Designing a Minibinder Against an AsnC Family Transcriptional Regulator

A protein surface that mixes greasy side chains, charges and an open strand edge poses a chemical problem: a binder must cover the nonpolar parts while replacing the hydrogen bonds that water supplies to the polar ones. The target here, an AsnC family transcriptional regulator from Pseudomonadota, presents such a surface to a 92-residue minibinder. All structures and binding outcomes below are computed predictions, not measurements.

Target sequence: MILDGFDLAILRYLQKNSRHSAELIGADIGLSATAVQRRIRKLRDEGVIRAEVAIVSPQAVGYPLTVMVEVAFKKGLGDVIDSFKQDMQALTEVQQCFYLAGDFDFMLIVQTTDMAAYERFTRAVLFVNENVLKFRTTVVMDIVKQSYCLPI

Starting binder: RRRRRRRQILRFKLSGDELSIELGLDSNDDDDDEDELFDIQFLLLELFVKLAEEWFDRDEWVEVQMDFERDDDGRSRAPVRLRRRRRRRRRR

The predicted pose of the binder on its target:
């Protein structure tokens, strides 16, 4: 899909507040509400808008512990890497998972209720995995910024 | 019963801005020994987080980090580190 200037302008509005009305957006960028709605529908259908979700405060819902986890696998384990990717996609504690080019193979952002919950996560997911060479836990003391807004 | 005869490696580092405790096993054919090392590691991690929270409440930058590593010889290393930034020069 090729995006034009109207599509980018719509995306800028929706990134800040997905509840912006098509009427308000259209009035600002020079399109009818119907034209904006049609463009938004196409942006969703083509996967340019990947998701529309509420961003929840972890502390407010009892998940105050944020941990960064780096995982390194034993060399020569391509099938194990693919299996681990699938496992990470299925685990709700894993908020983000990045496959890396570096000394570690993966970096995870994990959110849990407390240290006991994090310990259970590491035992069930990392410690029992014989192919994991090393993992490193870094406790996040403060989330200074966590944004999904692109600078478009 | 835990195997007391197995060589456990304990390394301790204390400086003005870092406390590090490293546990290890020089050989591990016994999953229970590795489980015990991991148990101790998490107790230390939890302790270090509590210390870091106390320091963080006083506007001191802190880092709490835990590694677990196995090598090809069956050795395990499990450091836990607590690091703080030294306070800026105190105002008079």
């Amino acid at each position: 899909m090729i995006l034009d200037g109207f599509d980018l302008a719509i995306l800028r509005y929706l990134q800040k507040n997905s509840r912006h009305s098509a009427e308000l957006i259209g009035a600002d960028i020079g399109l009818s509400a119907t034209a904006v709605q049609r463009r938004i529908r196409k942006l969703r259908d083509e996967g340019v808008i990947r998701a529309e979700v509420a961003i929840v405060s972890p502390q407010a819902v009892g998940y105050p512990l944020t941990v960064m986890v780096e995982v390194a696998f034993k060399k020569g384990l391509g099938d194990v890497i693919d299996s681990f990717k699938q496992d990470m996609q299925a685990l709700t504690e894993v908020q983000q998972c990045f496959y890396l080019a570096g000394d570690f193979d993966f970096m995870l952002i994990v959110q849990t209720t407390d240290m006991a919950a994090y310990e259970r996560f590491t035992r069930a997911v990392l410690f029992v995995n014989e192919n994991v060479l090393k993992f490193r836990t870094t406790v996040v003391m403060d989330i200074v910024k966590q944004s999904y807004c692109l600078p478009i | 019963r835990r195997r007391r005869r197995r060589r456990q490696i304990l390394r301790f580092k204390l400086s003005g801005d870092e406390l590090s405790i490293e546990l290890g096993l020089d050989s591990n054919d016994d999953d229970d020994d590795e489980d015990e090392l991991f148990d101790i590691q998490f107790l230390l991690l939890e302790l270090f987080v509590k210390l870091a929270e106390e320091w963080f409440d006083r506007d001191e930058w802190v880092e709490v980090q835990m590694d677990f590593e196995r090598d090809d010889d069956g050795r395990s290393r499990a450091p836990v580190r607590l690091r703080r930034r030294r306070r800026r020069r105190r105002r008079r």

The binder's first helix lies against the target's helical residues from M115 to F127, while its third strand pairs with the target strand from L133 to V139. Residues numbered above 100 belong to the target, the rest to the binder. Each step makes one or more swaps in the current lead, initially the starting design.

The E34D, F38V, L45V variant shows poorer predicted binding. All these swaps shorten helix side chains: E34 rests on the target's F127, F38 on R123, F127 and F135, and L45 on M115. The variant cannot be placed reliably, so lost nonpolar coverage is only a plausible cause, and no single swap can be blamed.

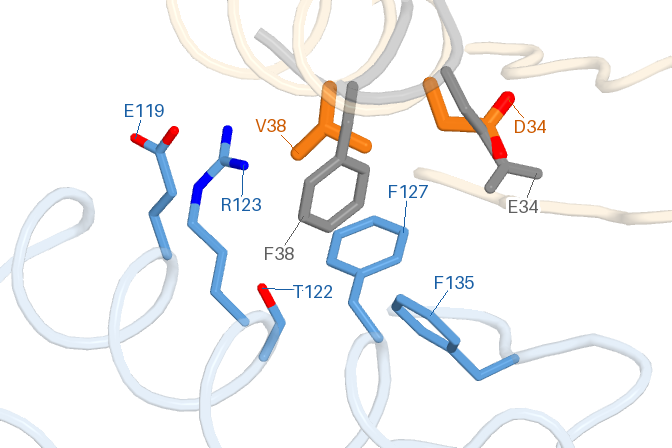
F38V and E34D near target E119, T122, R123, F127 and F135, with old side chains gray, new ones orange and target residues blue. In every panel, a dashed line is a polar contact in that particular model; the text counts only contacts that most of the models share.

Binding to the target is next examined for M66A, and the predicted result is a gain over the current lead. This strand residue gives up its packing against the target's T137 but keeps its backbone hydrogen bond there. Perhaps the smaller side chain lets the strands settle together more easily. The variant becomes the current lead.

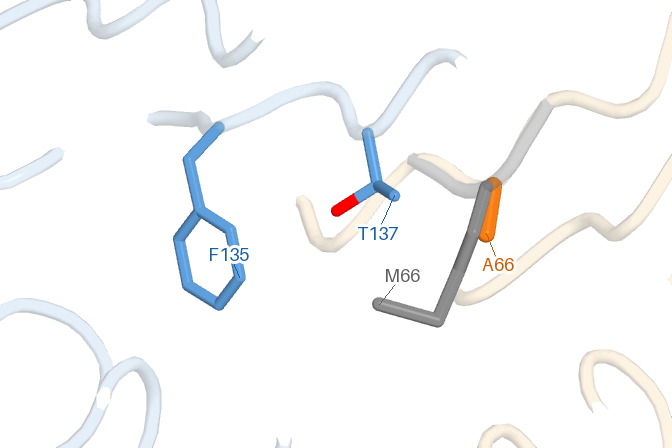
M66A beside target F135 and T137.

Given D39N, L45F and R70K, the variant is expected to fall short of the current lead. In the helix, N39 trades a salt bridge with the target's R123 for a hydrogen bond, though it also removes a negative charge near E119. F45 reaches beyond M115 to T137 and V139, while the binder's V49 loses V139. At the strand's end, K70 packs against F127 but drops arginine's hydrogen bonds to the backbone of N129 and V132.

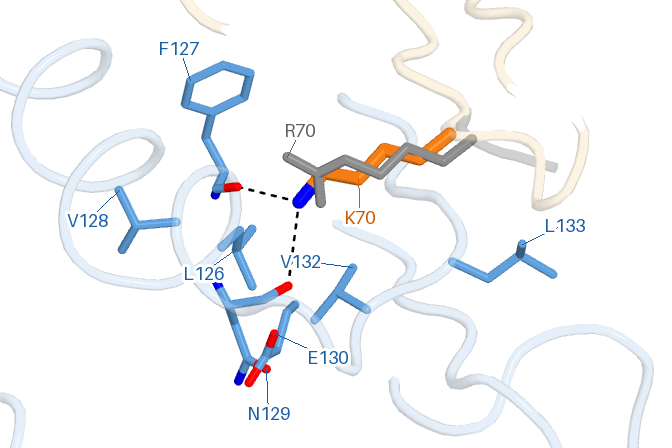
R70K beside target residues L126 through E130, V132 and L133.

Here R70K alone lowers predicted binding. Lysine keeps the positive charge, the main-chain pairing with the target's L133 and the hydrogen bond to the F127 backbone, but again misses N129 and V132. Arginine's broad guanidinium group can donate to several carbonyls at once, which probably matters more here than charge.

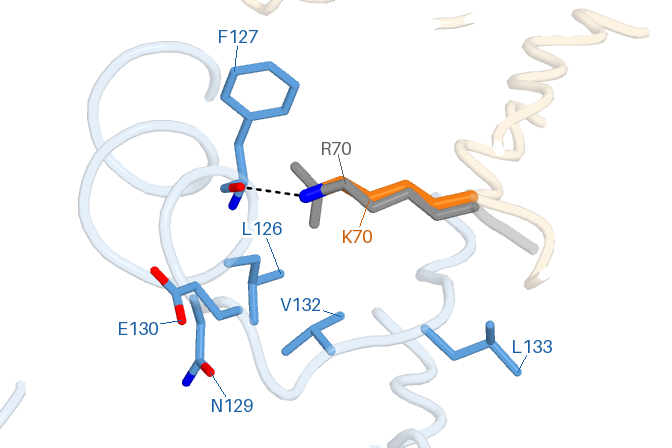
R70K with target L126, F127, N129, E130, V132 and L133.

The L45E, F56W, D71S variant shows much poorer predicted binding. Its position on the target is uncertain. E45 puts a charge where leucine covers the target's M115, a likely penalty, but W56 also enlarges a ring that lies against M141 and D142. D71 has no lasting contact to lose.

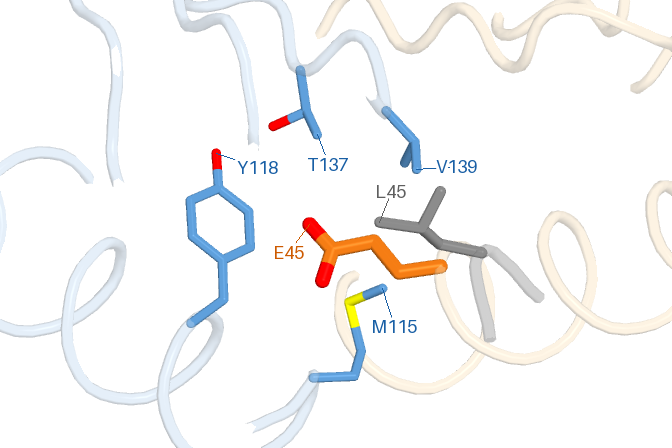
L45E, overlaid on the earlier design's pose, near target M115, Y118, T137 and V139.

For F42L, E69Q and R81N together, the predicted result is a large loss relative to the current lead. No dependable complex emerges. F42 spreads its ring over the target's M115, Y118 and E119, which leucine may cover less well. E69 lies against K134 and loses its complementary charge, whereas R81 makes no consistent target contact.

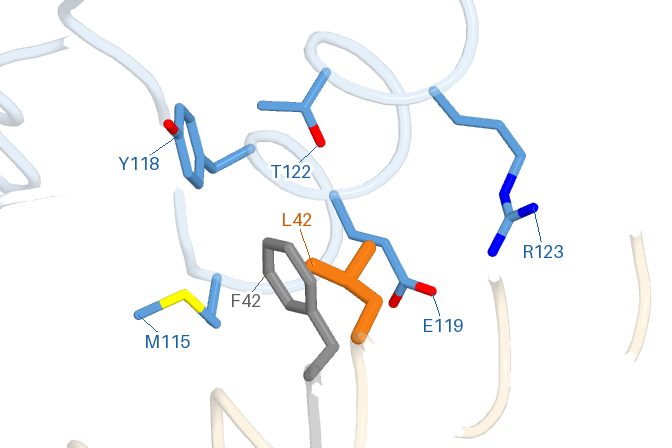
F42L, overlaid on the earlier design's pose, near target M115, Y118, E119, T122 and R123.

Given F38Y, A66L and E69S, the variant is expected to bind less well than the current lead. Y38 keeps the ring's contacts and adds a hydrogen bond to the target's T122, L66 restores packing on T137, and S69 still touches K134. The binder's D35, however, loses F127. Added contacts need not help, and the result fits, without proving, a preference for little bulk at position 66.

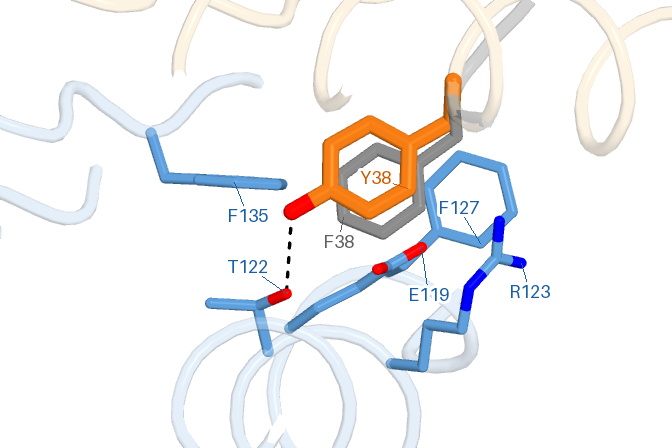
F38Y among target E119, T122, R123, F127 and F135.

Here D67V keeps predicted binding about steady. Valine still lies against the target's R136 but gives up the salt bridge to it and the contact with K134. That ion pair may be worth little, or valine's liking for strands may compensate. The current lead retains D67.

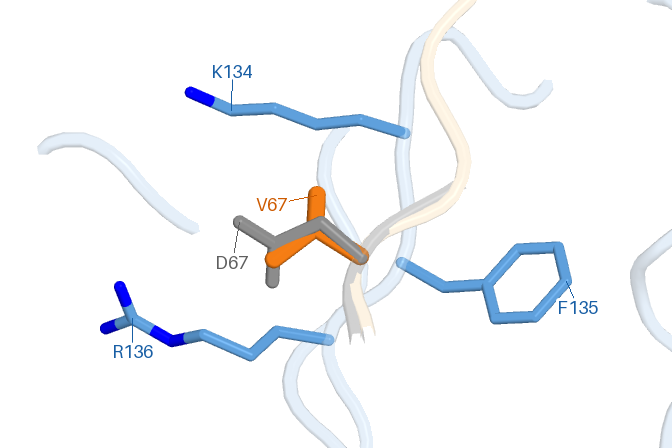
D67V facing target K134, F135 and R136.

The A66S, D67Q, F68V variant shows far weaker predicted binding. The modelled arrangement is too uncertain to read. Along the pairing strand, these swaps add a hydroxyl near the target's T137, remove the charge facing R136, and take away the ring that meets F127 and F135.

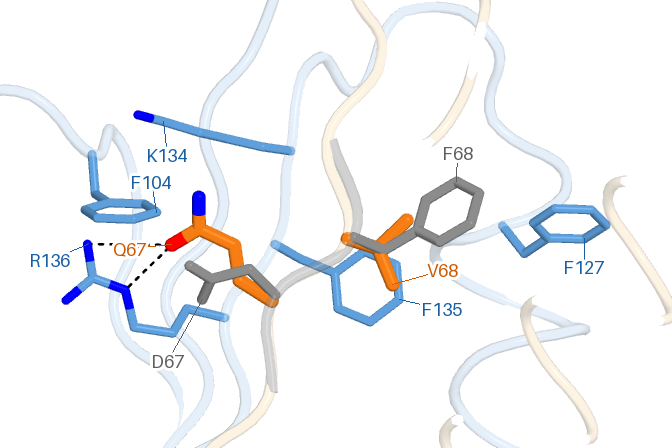
F68V and D67Q near target F104, F127, K134, F135 and R136.

When binding is examined for F68V alone, the prediction is a large loss relative to the current lead. Again there is no trustworthy placement, so this swap could by itself account for the previous result. Valine can still form backbone hydrogen bonds, which points to the missing aromatic packing against the target's F127 and F135.

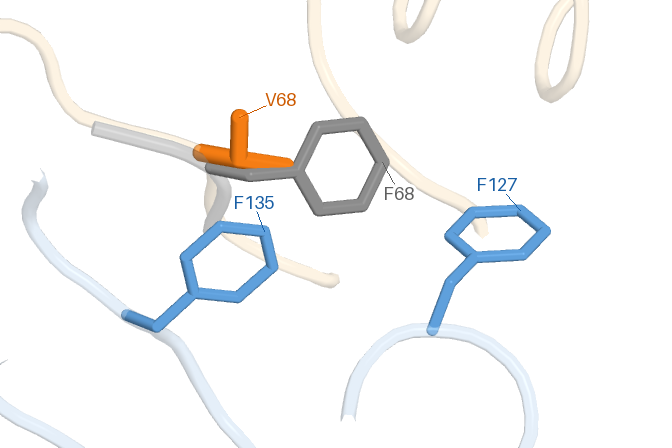
F68V beside target F127 and F135.

Given R70W, the variant is expected to fall far short of the current lead. It finds no convincing position on the target. Tryptophan is bulky, neutral and a limited hydrogen-bond donor, and presumably cannot replace arginine's reach to the backbone of the target's F127, N129 and V132.

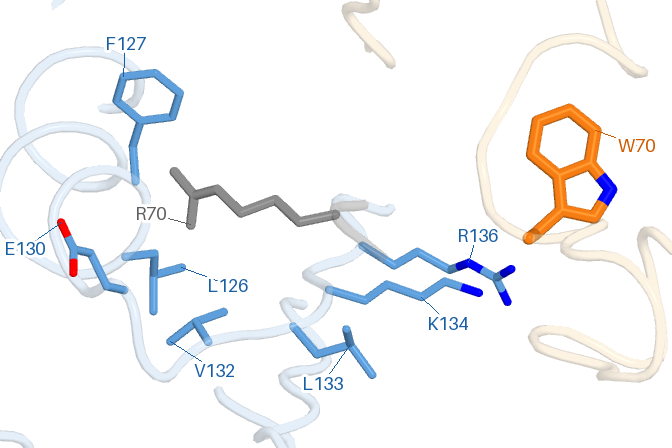
R70W, overlaid on the earlier design's pose, near target L126, F127, E130, V132, L133, K134 and R136.

Here V49L, F68L and E69L sharply lower predicted binding. The complex is poorly defined. The swaps enlarge the helix residue touching the target's V139, remove the ring against F127 and F135, and put a greasy group by K134. Leucine may be too little at position 68, although the other swaps cloud that reading.

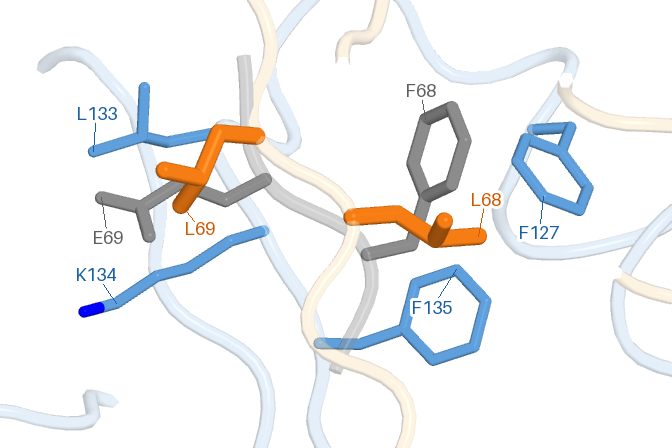
F68L and E69L near target F127, L133, K134 and F135.

The E46W variant shows poorer predicted binding. Tryptophan touches the target's M115 just as glutamate does, gaining no new partner, while the binder's F56 loses M141. The large ring may nudge the helix out of place.

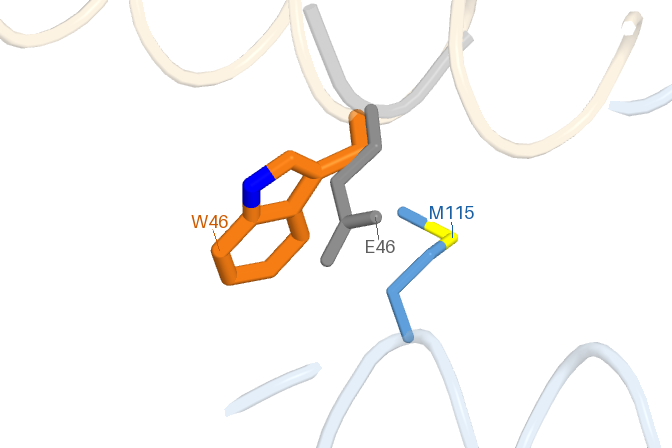
E46W beside target M115.

For D39W, F68M and R70Y, the computed result is a heavy loss relative to the current lead. The partners take up no reliable arrangement. The swaps remove the acid paired with the target's R123, the ring against F127 and F135, and the arginine that bonds to the target backbone. Either of the latter changes could suffice, judging from the single swaps at those positions.

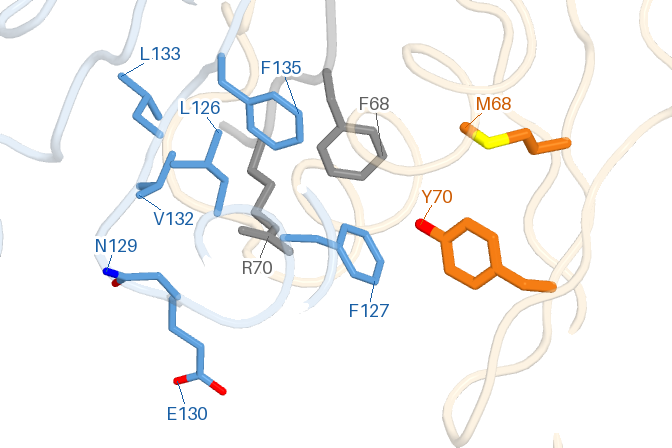
R70Y and F68M, overlaid on the earlier design's pose, near target L126, F127, N129, E130, V132, L133 and F135.

Given F38W, L45A and E69Q, the variant is expected to bind far less well than the current lead. Its contacts cannot be read with confidence. Tryptophan may crowd the space among the target's R123, F127 and F135, alanine may leave M115 uncovered, and glutamine removes the charge beside K134.

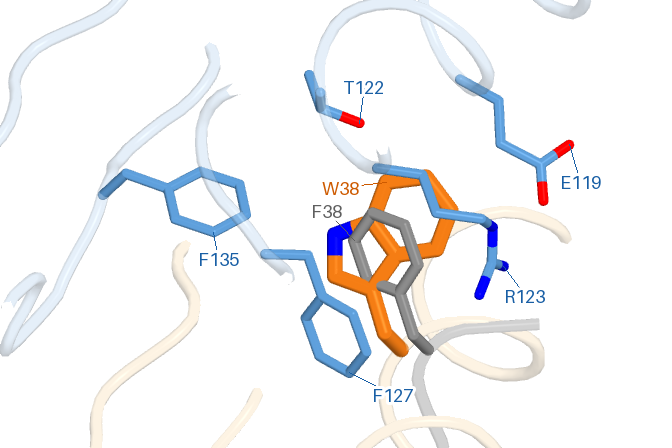
F38W near target E119, T122, R123, F127 and F135.

Here R7I, D35E and F56H raise predicted binding. Position 7 lies in a loop and has no stable target contact before or after. E35 preserves the salt bridge to the target's R123 and the packing against F127, while H56 keeps M141 and loses D142. Glutamate suits helices better than aspartate does, but the contacts do not explain the gain. All these swaps pass into the current lead.

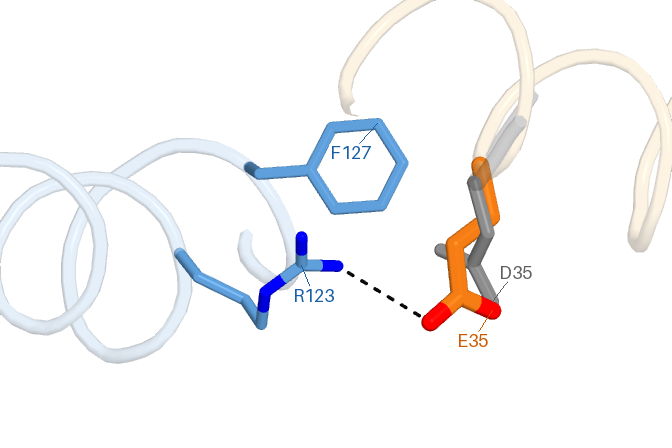
D35E beside target R123 and F127.

The D57A, V64L, R85I variant shows better predicted binding. Helix position 57 and strand position 85 have no regular contact with the target in either form. L64, like valine, pairs with the backbone of the target's V139 and packs against it. A snugger fit or a steadier binder fold is possible, but the unchanged contacts do not say which swap helps. These swaps are kept too.

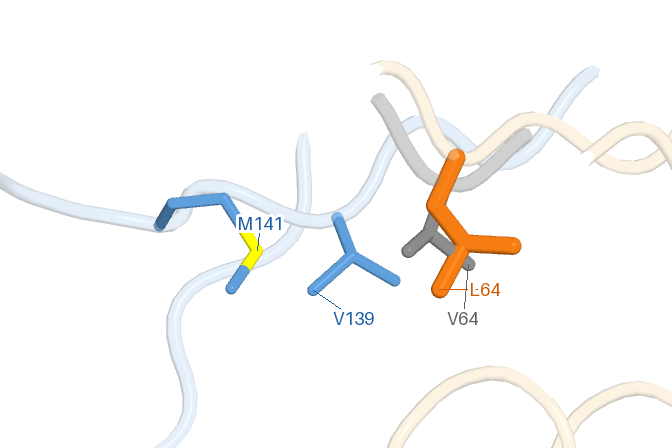
V64L beside target V139 and M141.

This design is the best overall, carrying R7I, D35E, F56H, D57A, V64L, M66A and R85I. It is predicted to bind far better than the starting design, and its interface is modelled with confidence.

Final binder: RRRRRRIQILRFKLSGDELSIELGLDSNDDDDDEEELFDIQFLLLELFVKLAEEWHARDEWVELQADFERDDDGRSRAPVRLRRIRRRRRRR

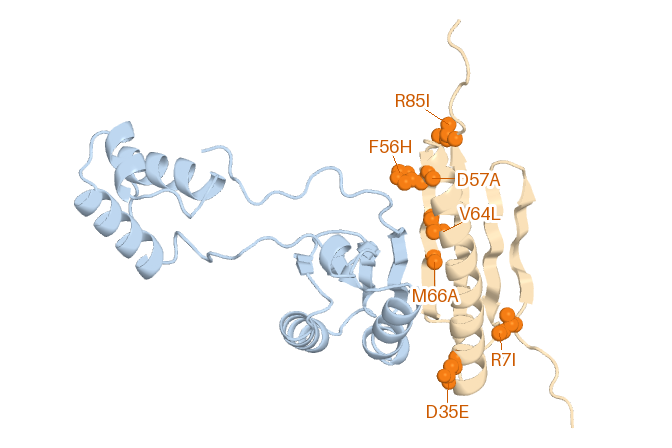
The final complex, with the target pale blue, the binder pale orange and side chains that differ from the start as orange spheres.

The predictions favor a binder that pairs a strand with the target's L133 to V139 and covers the neighboring surface with a helix. The clearest needs on that strand are phenylalanine at 68 against the target's F127 and F135, arginine at 70 to hydrogen-bond with the backbone of F127, N129 and V132, and small alanine at 66 opposite T137. Leucine suits position 64 beside V139, and position 67 accepts valine as well as an acid.

On the helix, where the evidence comes mostly from combined swaps, the favored pattern is phenylalanine at 38 and 42, leucine at 45 over the target's M115, and acids at 35 and 39 facing R123. The predictions argue against shrinking the ring at 68, replacing arginine at 70 even with lysine, and placing tryptophan at 46 or, less certainly, a charge at 45.